Client: The target is a DUF4258 domain-containing protein from Megamonas: MYNPFFKANFYQTRTIAQDIKEDPKYRLEINNCIERFISKDWGDLTTDDIKSNNEAIIYNDRILASYKTSKGKIYIIADATDKNYYETVTVLFANEY

The starting binder is this nanobody: EVQLVESGGGLVQPGGSLRLSCAASGFNFGAYEMSWVRQAPGKGLEWVATIYPPDDRTDYVDSVKGRFTISRDNAKKSLYLQMNSLRAEDTAVYYCARIGIGGLEIDYRGQGTLVTVSS

The two are predicted to dock like this:
Amino acid sequence: MYNPFFKANFYQTRTIAQDIKEDPKYRLEINNCIERFISKDWGDLTTDDIKSNNEAIIYNDRILASYKTSKGKIYIIADATDKNYYETVTVLFANEY
Amino acid sequence: EVQLVESGGGLVQPGGSLRLSCAASGFNFGAYEMSWVRQAPGKGLEWVATIYPPDDRTDYVDSVKGRFTISRDNAKKSLYLQMNSLRAEDTAVYYCARIGIGGLEIDYRGQGTLVTVSS
């Protein structure tokens, strides 16, 4: 088990899903953000929030990451879990939050 | 262990100001929605304000807009409520609350701090 997201279900909002279906270049942008997230690159957060996410992942607490994309800012959120791996990760536009 | 400890309540005259603080520990503070809720004597809980991660977007109940400001300092794991132009109807016990999965549920709150607005 090398990655805490290995069993996670990745969900996306309807608007994200529609945009990546209609725009292959945007699909690559979203895929890149997901790869960054899985590699523990939390994107455009303060240094303190990055440090807090790095500590939280040890205990499978909620993780929130933020990325700029050509269609606006997105969040990727892993829900807190009592398992030793994350179960649910959601990709959404920041304005949907 | 999740802990939330409120402070800064007291007795104040109408038109006065108070700043409430909440010290948080035991969780990834900056990744959670945090709220202030209050309970006037003999009443149910009333939502007052919420701050949303990560950019600290805020929302308020109509009766406090323009008078109260929610803020936080993620490095200090602290939540704040600046209360200005206080009115008698603001008299309540104020609670710092962490909002759980689903966005409507309080999963932890502190013991509260009493604010009394009286002549």

Consultant: Every structure here, and every verdict on whether binding rises, falls or holds, is computed rather than measured.

Client: Numbering sequentially along each chain, take Pro53Glu in the binder's CDR2 loop. Is it a stronger or weaker binder than its parent, the starting design?

Consultant: The parent has no reliable pose, so Pro53's contacts are unknown. The variant is predicted to be weaker. It also lacks a settled pose, leaving the cause unclear.

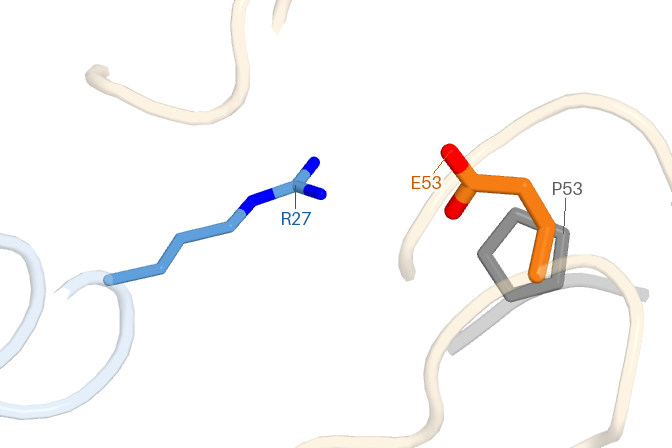
Pro53Glu near target Arg27, with the parent laid onto the new pose, the old side chain gray, the new one orange and target residues blue. In every panel, a dashed line is a polar contact in that particular model; the text goes by what most predictions agree on, which may be fewer bonds.

Client: Tell me plainly whether Pro53Ala helps or harms binding.

Consultant: It harms predicted binding, and the design cannot be placed with confidence. Proline restricts the backbone, so alanine may leave CDR2 too flexible.

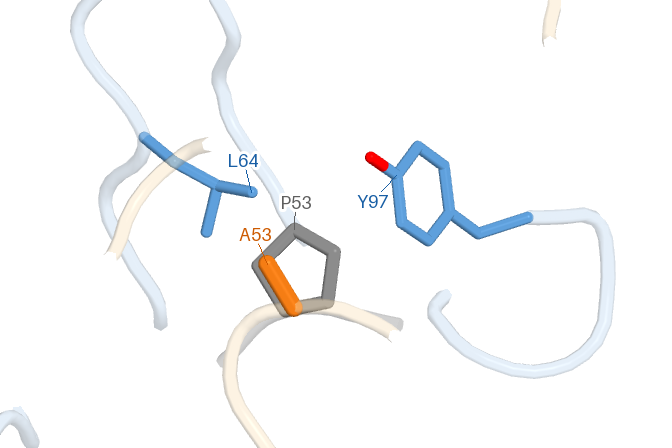
Pro53Ala with target Leu64 and Tyr97.

Client: Pick the word for Asn28Tyr, in CDR1: stronger or weaker?

Consultant: Asn28's partners in this parent are uncertain. The prediction is weaker. A large aromatic ring replaces a small amide, but no dependable pose shows what it touches.

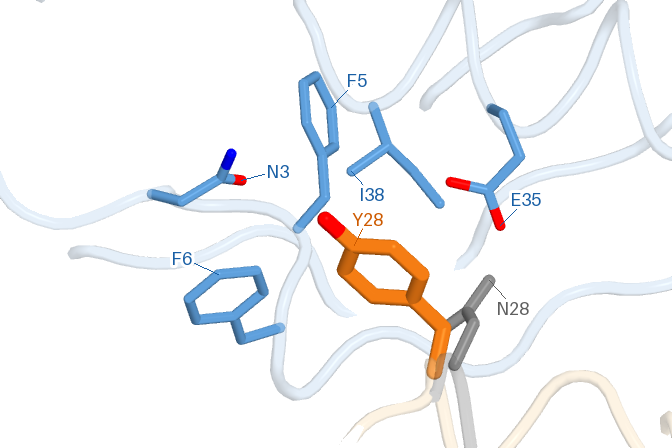
Asn28Tyr near target Phe5, Phe6 and Glu35, with the parent laid onto the new pose.

Client: Compare Asn28Thr with the parent: which binds more tightly?

Consultant: The parent is expected to. The variant's placement is unresolved, but being small and polar is apparently not enough here.

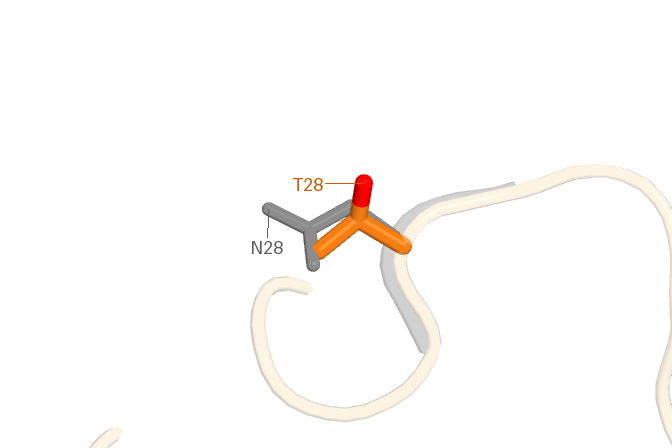
Asn28Thr, with the parent overlaid on the new pose and no target residue close enough to draw.

Client: Back in CDR2, is binding impaired by Pro53Tyr?

Consultant: Yes, modelled binding is impaired, and the pose remains uncertain. Charged, small and aromatic replacements all fall short, suggesting that proline's shape or stiffness matters.

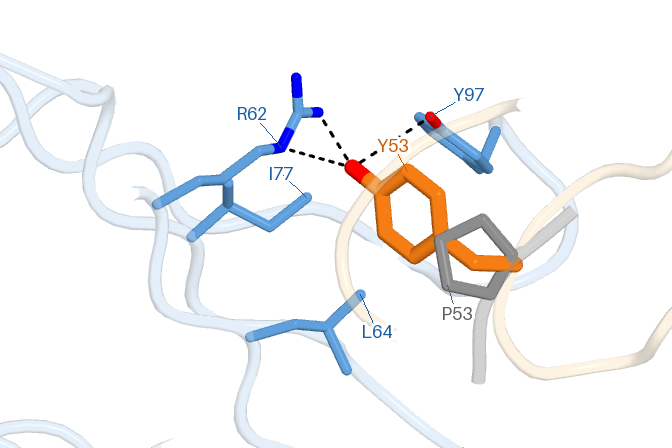
Pro53Tyr with target Arg62, Leu64, Ile77 and Tyr97.

Client: My colleague thinks Tyr32Ala, in CDR1, binds more poorly than the parent. Is that true?

Consultant: I cannot assign Tyr32 any contacts in this parent, but the prediction agrees with your colleague. Losing the phenol may remove useful surface or a hydrogen bond, though no trustworthy pose confirms it.

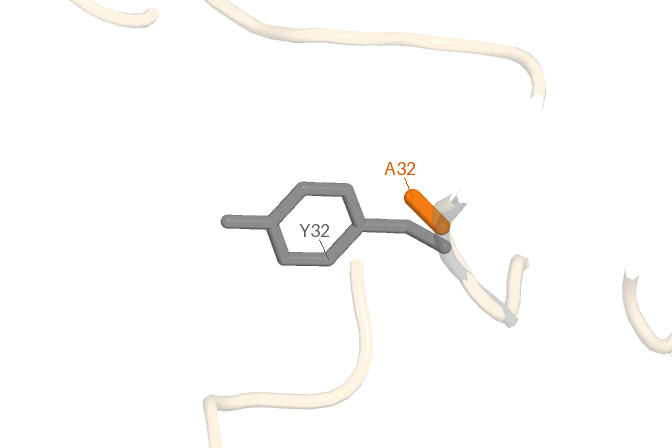
Tyr32Ala, with the parent overlaid on the new pose and no target residue within drawing range.

Client: Does Phe27Asn make a stronger or weaker binder?

Consultant: Phe27 lies early in CDR1, its target partners unknown. The design is computed to be weaker, with no clear docking position. A phenylalanine here often supports the loop's fold, which asparagine might do poorly.

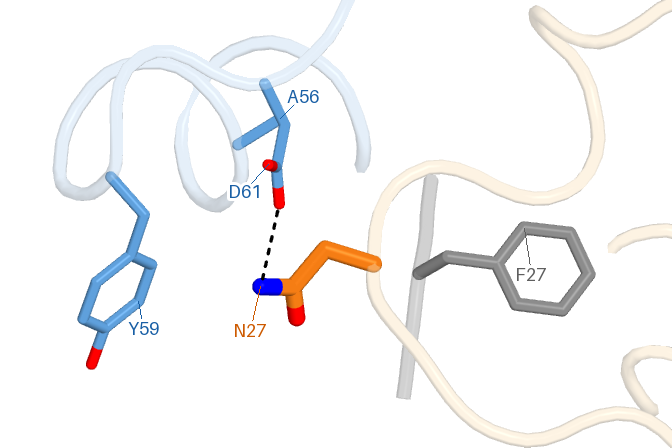
Phe27Asn with target Ala56, Tyr59 and Asp61.

Client: Plainly, does Ala31Tyr help or harm?

Consultant: Ala31, also in CDR1, has no established contacts in this parent. The mutation is predicted to harm binding. Placement stays doubtful, so crowding by the larger ring is only a guess.

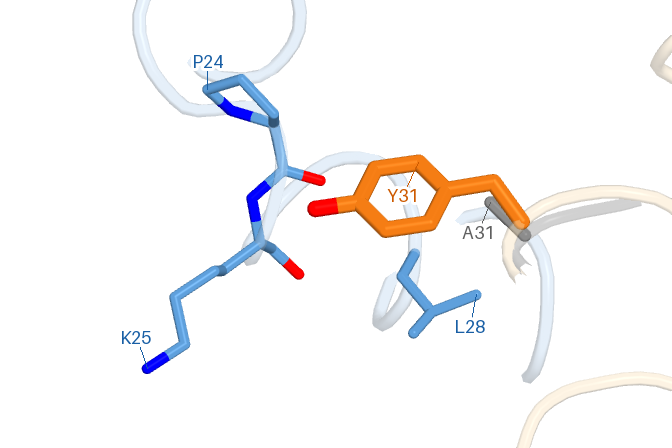
Ala31Tyr near target Pro24, Lys25 and Leu28, with the parent laid onto the new pose.

Client: Which word fits Asn28Arg, stronger or weaker?

Consultant: Weaker, by prediction, and again without a credible pose. Since tyrosine, threonine and arginine all trail asparagine, its compact amide, able to donate and accept hydrogen bonds, may suit this position.

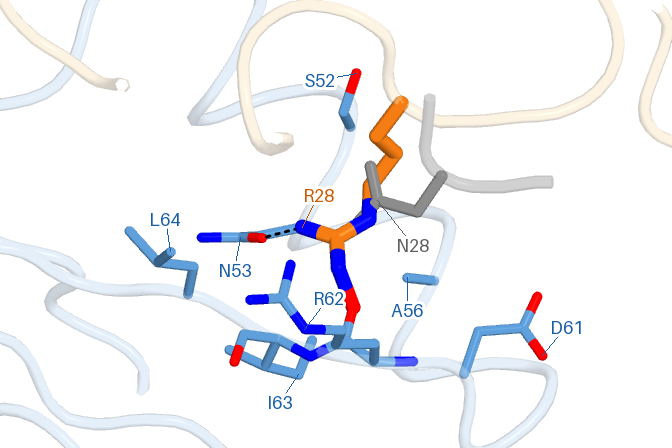
Asn28Arg with target residues including Ser52, Asn53, Asp61 and Arg62.

Client: Between Tyr32His and the parent, which binds more tightly?

Consultant: The parent, as modelled. Histidine's contacts cannot be trusted, but its smaller polar ring seems an inadequate substitute for tyrosine's.

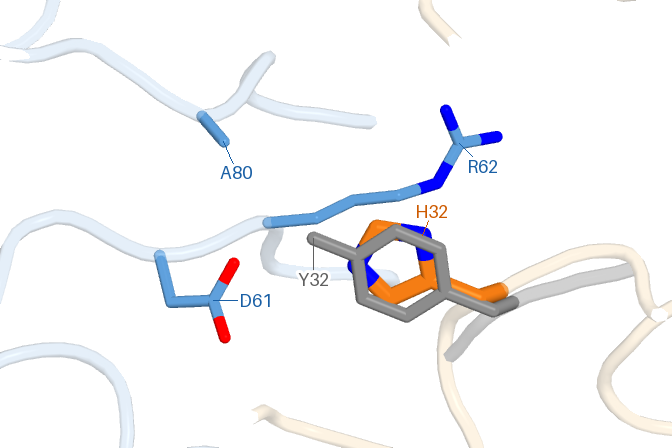
Tyr32His with target Asp61, Arg62 and Ala80.

Client: Does Tyr32Lys impair binding?

Consultant: Yes, it is predicted to, and no firm pose emerges. A flexible, positive side chain presumably cannot replace the phenol either. The starting design remains the parent.

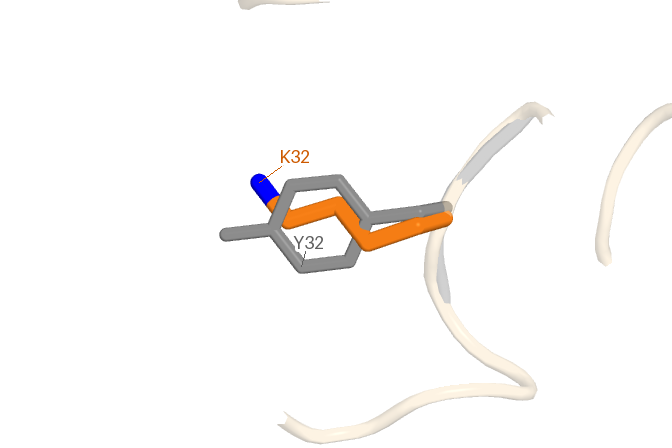
Tyr32Lys, with the parent overlaid on the new pose and no target residue near enough to show.

Client: My colleague expects Ile101Pro, in CDR3, to bind more poorly than the parent. What is your opinion?

Consultant: What Ile101 touches is unknown. Contrary to your colleague's view, the variant is predicted to bind more strongly, and it becomes the parent. There is now a pose to interpret, yet Pro101 makes no consistent target contact. It may act indirectly, restricting CDR3 to a shape compatible with docking.

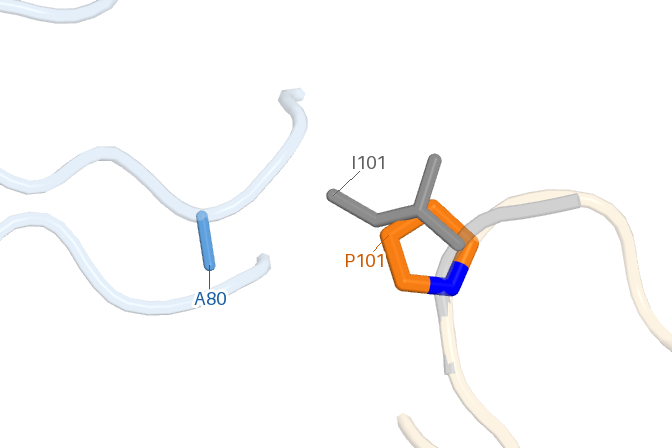
Ile101Pro with target Ala80.

Client: On that parent, is Tyr32Phe stronger or weaker?

Consultant: Here the binder's Tyr32 hydrogen-bonds to target Asp61 and rests against Asp61 and Arg62. The variant is predicted to be far weaker, and it loses the reliable pose. Phenylalanine lacks only the hydroxyl, so that hydrogen bond is probably important. Alanine, histidine and lysine likewise offer no hydroxyl at the end of a ring. Tyr32 stays.

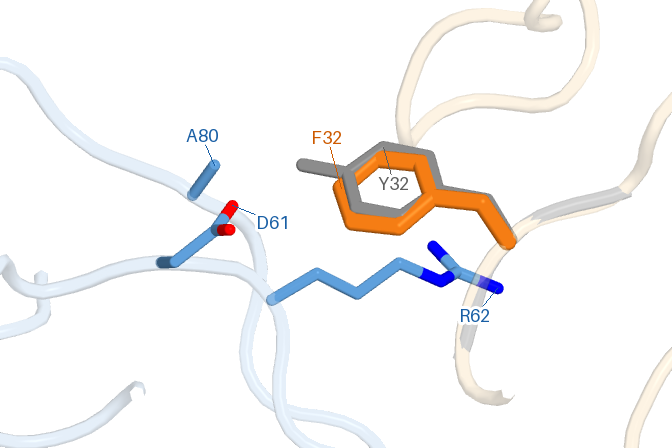
Tyr32Phe laid onto the parent's pose, with target Asp61, Arg62 and Ala80.

Client: Tell me plainly whether Gly30Thr helps or harms.

Consultant: Gly30, in CDR1, only grazes target Asp49. The mutation does neither, really: predicted binding is about the same. Thr30 sits against target Asp49 and Ser52. Elsewhere, binder Glu33 gains packing against target Tyr97, while binder Ala75 loses its contact with target Asp48. These changes may offset each other or simply matter little. The parent keeps glycine.

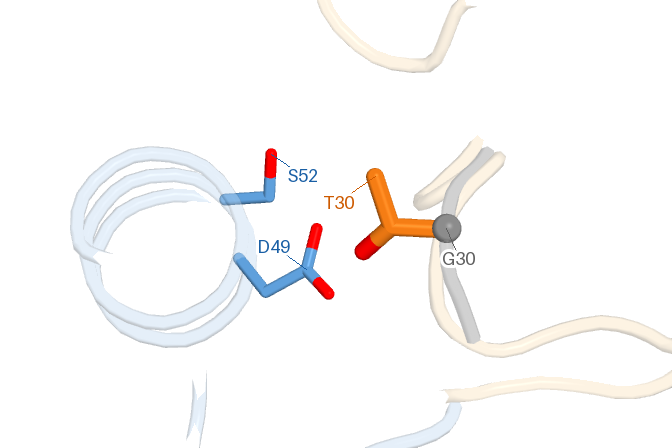
Gly30Thr with target Asp49 and Ser52.

Client: Choose a word for Tyr52Lys, in the binder's CDR2: stronger or weaker?

Consultant: Tyr52 has no lasting contact with the target. The prediction is stronger, so this design becomes the parent. Lys52 lies against target Tyr97 and hydrogen-bonds to its backbone. Binder Asp55 also gains a hydrogen bond to target Tyr75, although binder Ala75 no longer meets target Asp48. Lysine's long, flexible chain probably brings a donor to a backbone oxygen that tyrosine cannot readily reach. Tyr97 ends the target sequence shown, so a terminal negative charge might also favor lysine.

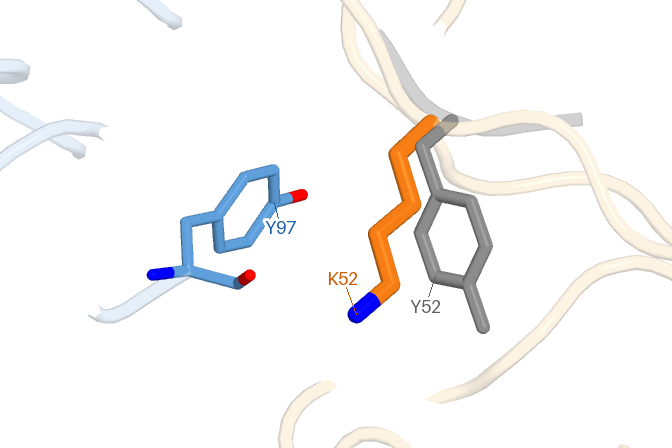
Tyr52Lys with target Tyr97.

Client: Compare Asp55Ile with this parent: which holds the target more tightly?

Consultant: Asp55, in CDR2, forms a salt bridge with target Lys73 as well as that hydrogen bond to Tyr75. The parent is predicted to bind more tightly. Ile55 merely brushes those residues. A hydrocarbon side chain can neither pair with a charge nor accept a hydrogen bond, which likely explains the loss. Asp55 is retained.

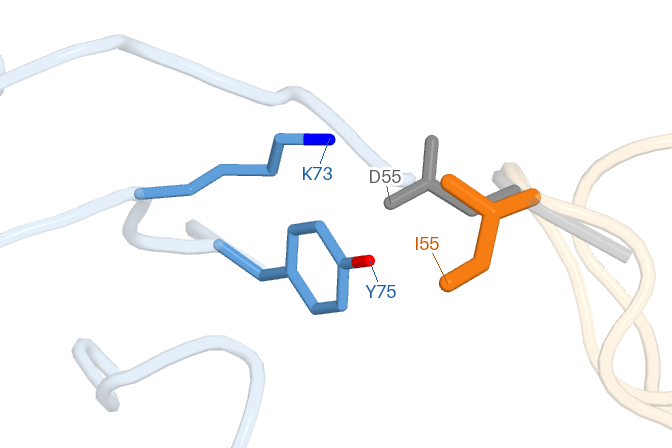
Asp55Ile with target Lys73 and Tyr75.

Client: Is binding impaired by Glu33Ala?

Consultant: Glu33, in CDR1, makes only glancing contact with target Tyr97. Predicted binding is actually enhanced, and the mutation is kept. Ala33 also hardly reaches Tyr97, so the contacts do not explain the gain. Removing a negative charge near the target's chain end might ease repulsion, but that is conjecture.

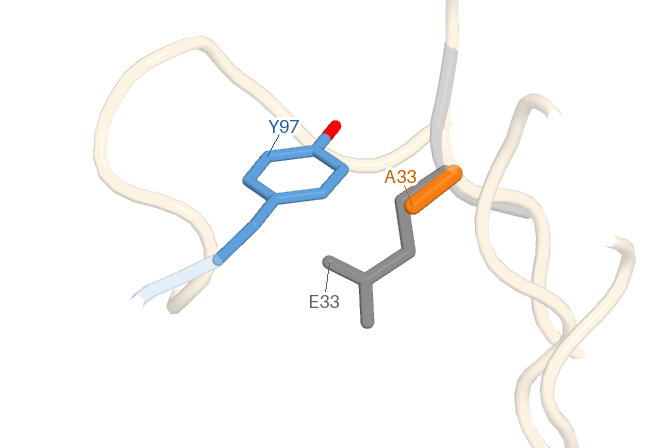
Glu33Ala with target Tyr97.

Client: Which design is best overall?

Consultant: The one combining Ile101Pro, Tyr52Lys and Glu33Ala. It is predicted to bind far better than the start, with a confidently modelled interface. Its sequence is: EVQLVESGGGLVQPGGSLRLSCAASGFNFGAYAMSWVRQAPGKGLEWVATIKPPDDRTDYVDSVKGRFTISRDNAKKSLYLQMNSLRAEDTAVYYCARIGPGGLEIDYRGQGTLVTVSS

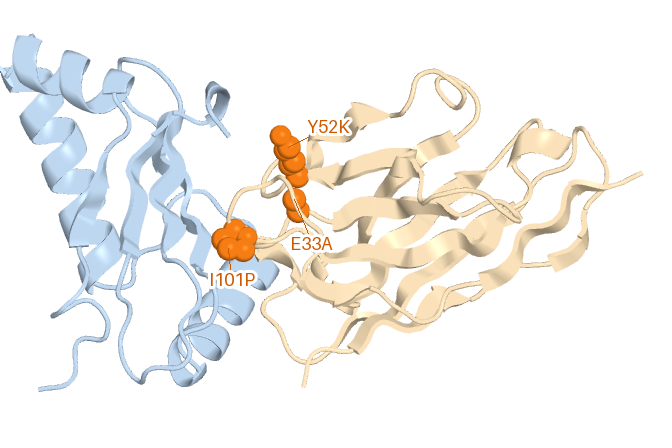
The whole final complex, with the target pale blue, the binder pale orange and the side chains that differ from the start as orange spheres.

Client: What does this target want from a binder?

Consultant: The predictions favor an interface carried by CDR1 and CDR2. In CDR1, they favor a compact amide at Asn28, which fits against target Ser52 and Ala56 and hydrogen-bonds to Asn53 and the backbone of Arg62, while its own backbone bonds to Asp61. The binder's small Ala31 nestles against target Arg62 and bonds to it through the alanine backbone. Binder Tyr32 supplies a ring against target Asp61 and Arg62, and a hydroxyl for Asp61.

In CDR2, prolines cover a largely hydrophobic patch: Pro53 meets target Leu64 and Tyr97, and Pro54 meets target Leu45, Leu64 and Tyr75. Around them, the predictions favor a long donor, Lys52, for the backbone of target Tyr97, and a carboxylate, Asp55, for target Lys73 and Tyr75. Binder Arg57 hydrogen-bonds to the backbone of target Ala94 and Tyr97, and framework Asn74 to target Asp49, though no mutation tests Pro54, Arg57 or Asn74.

Proline at binder position 101 and alanine at 33 are favored despite little direct contact, whereas extra packing at 30 brings no clear benefit. The predictions advise against replacing the binder's Phe27, Asn28 or Pro53, putting a bulky ring at 31, or making 55 hydrophobic, and most sharply against removing the hydroxyl of Tyr32.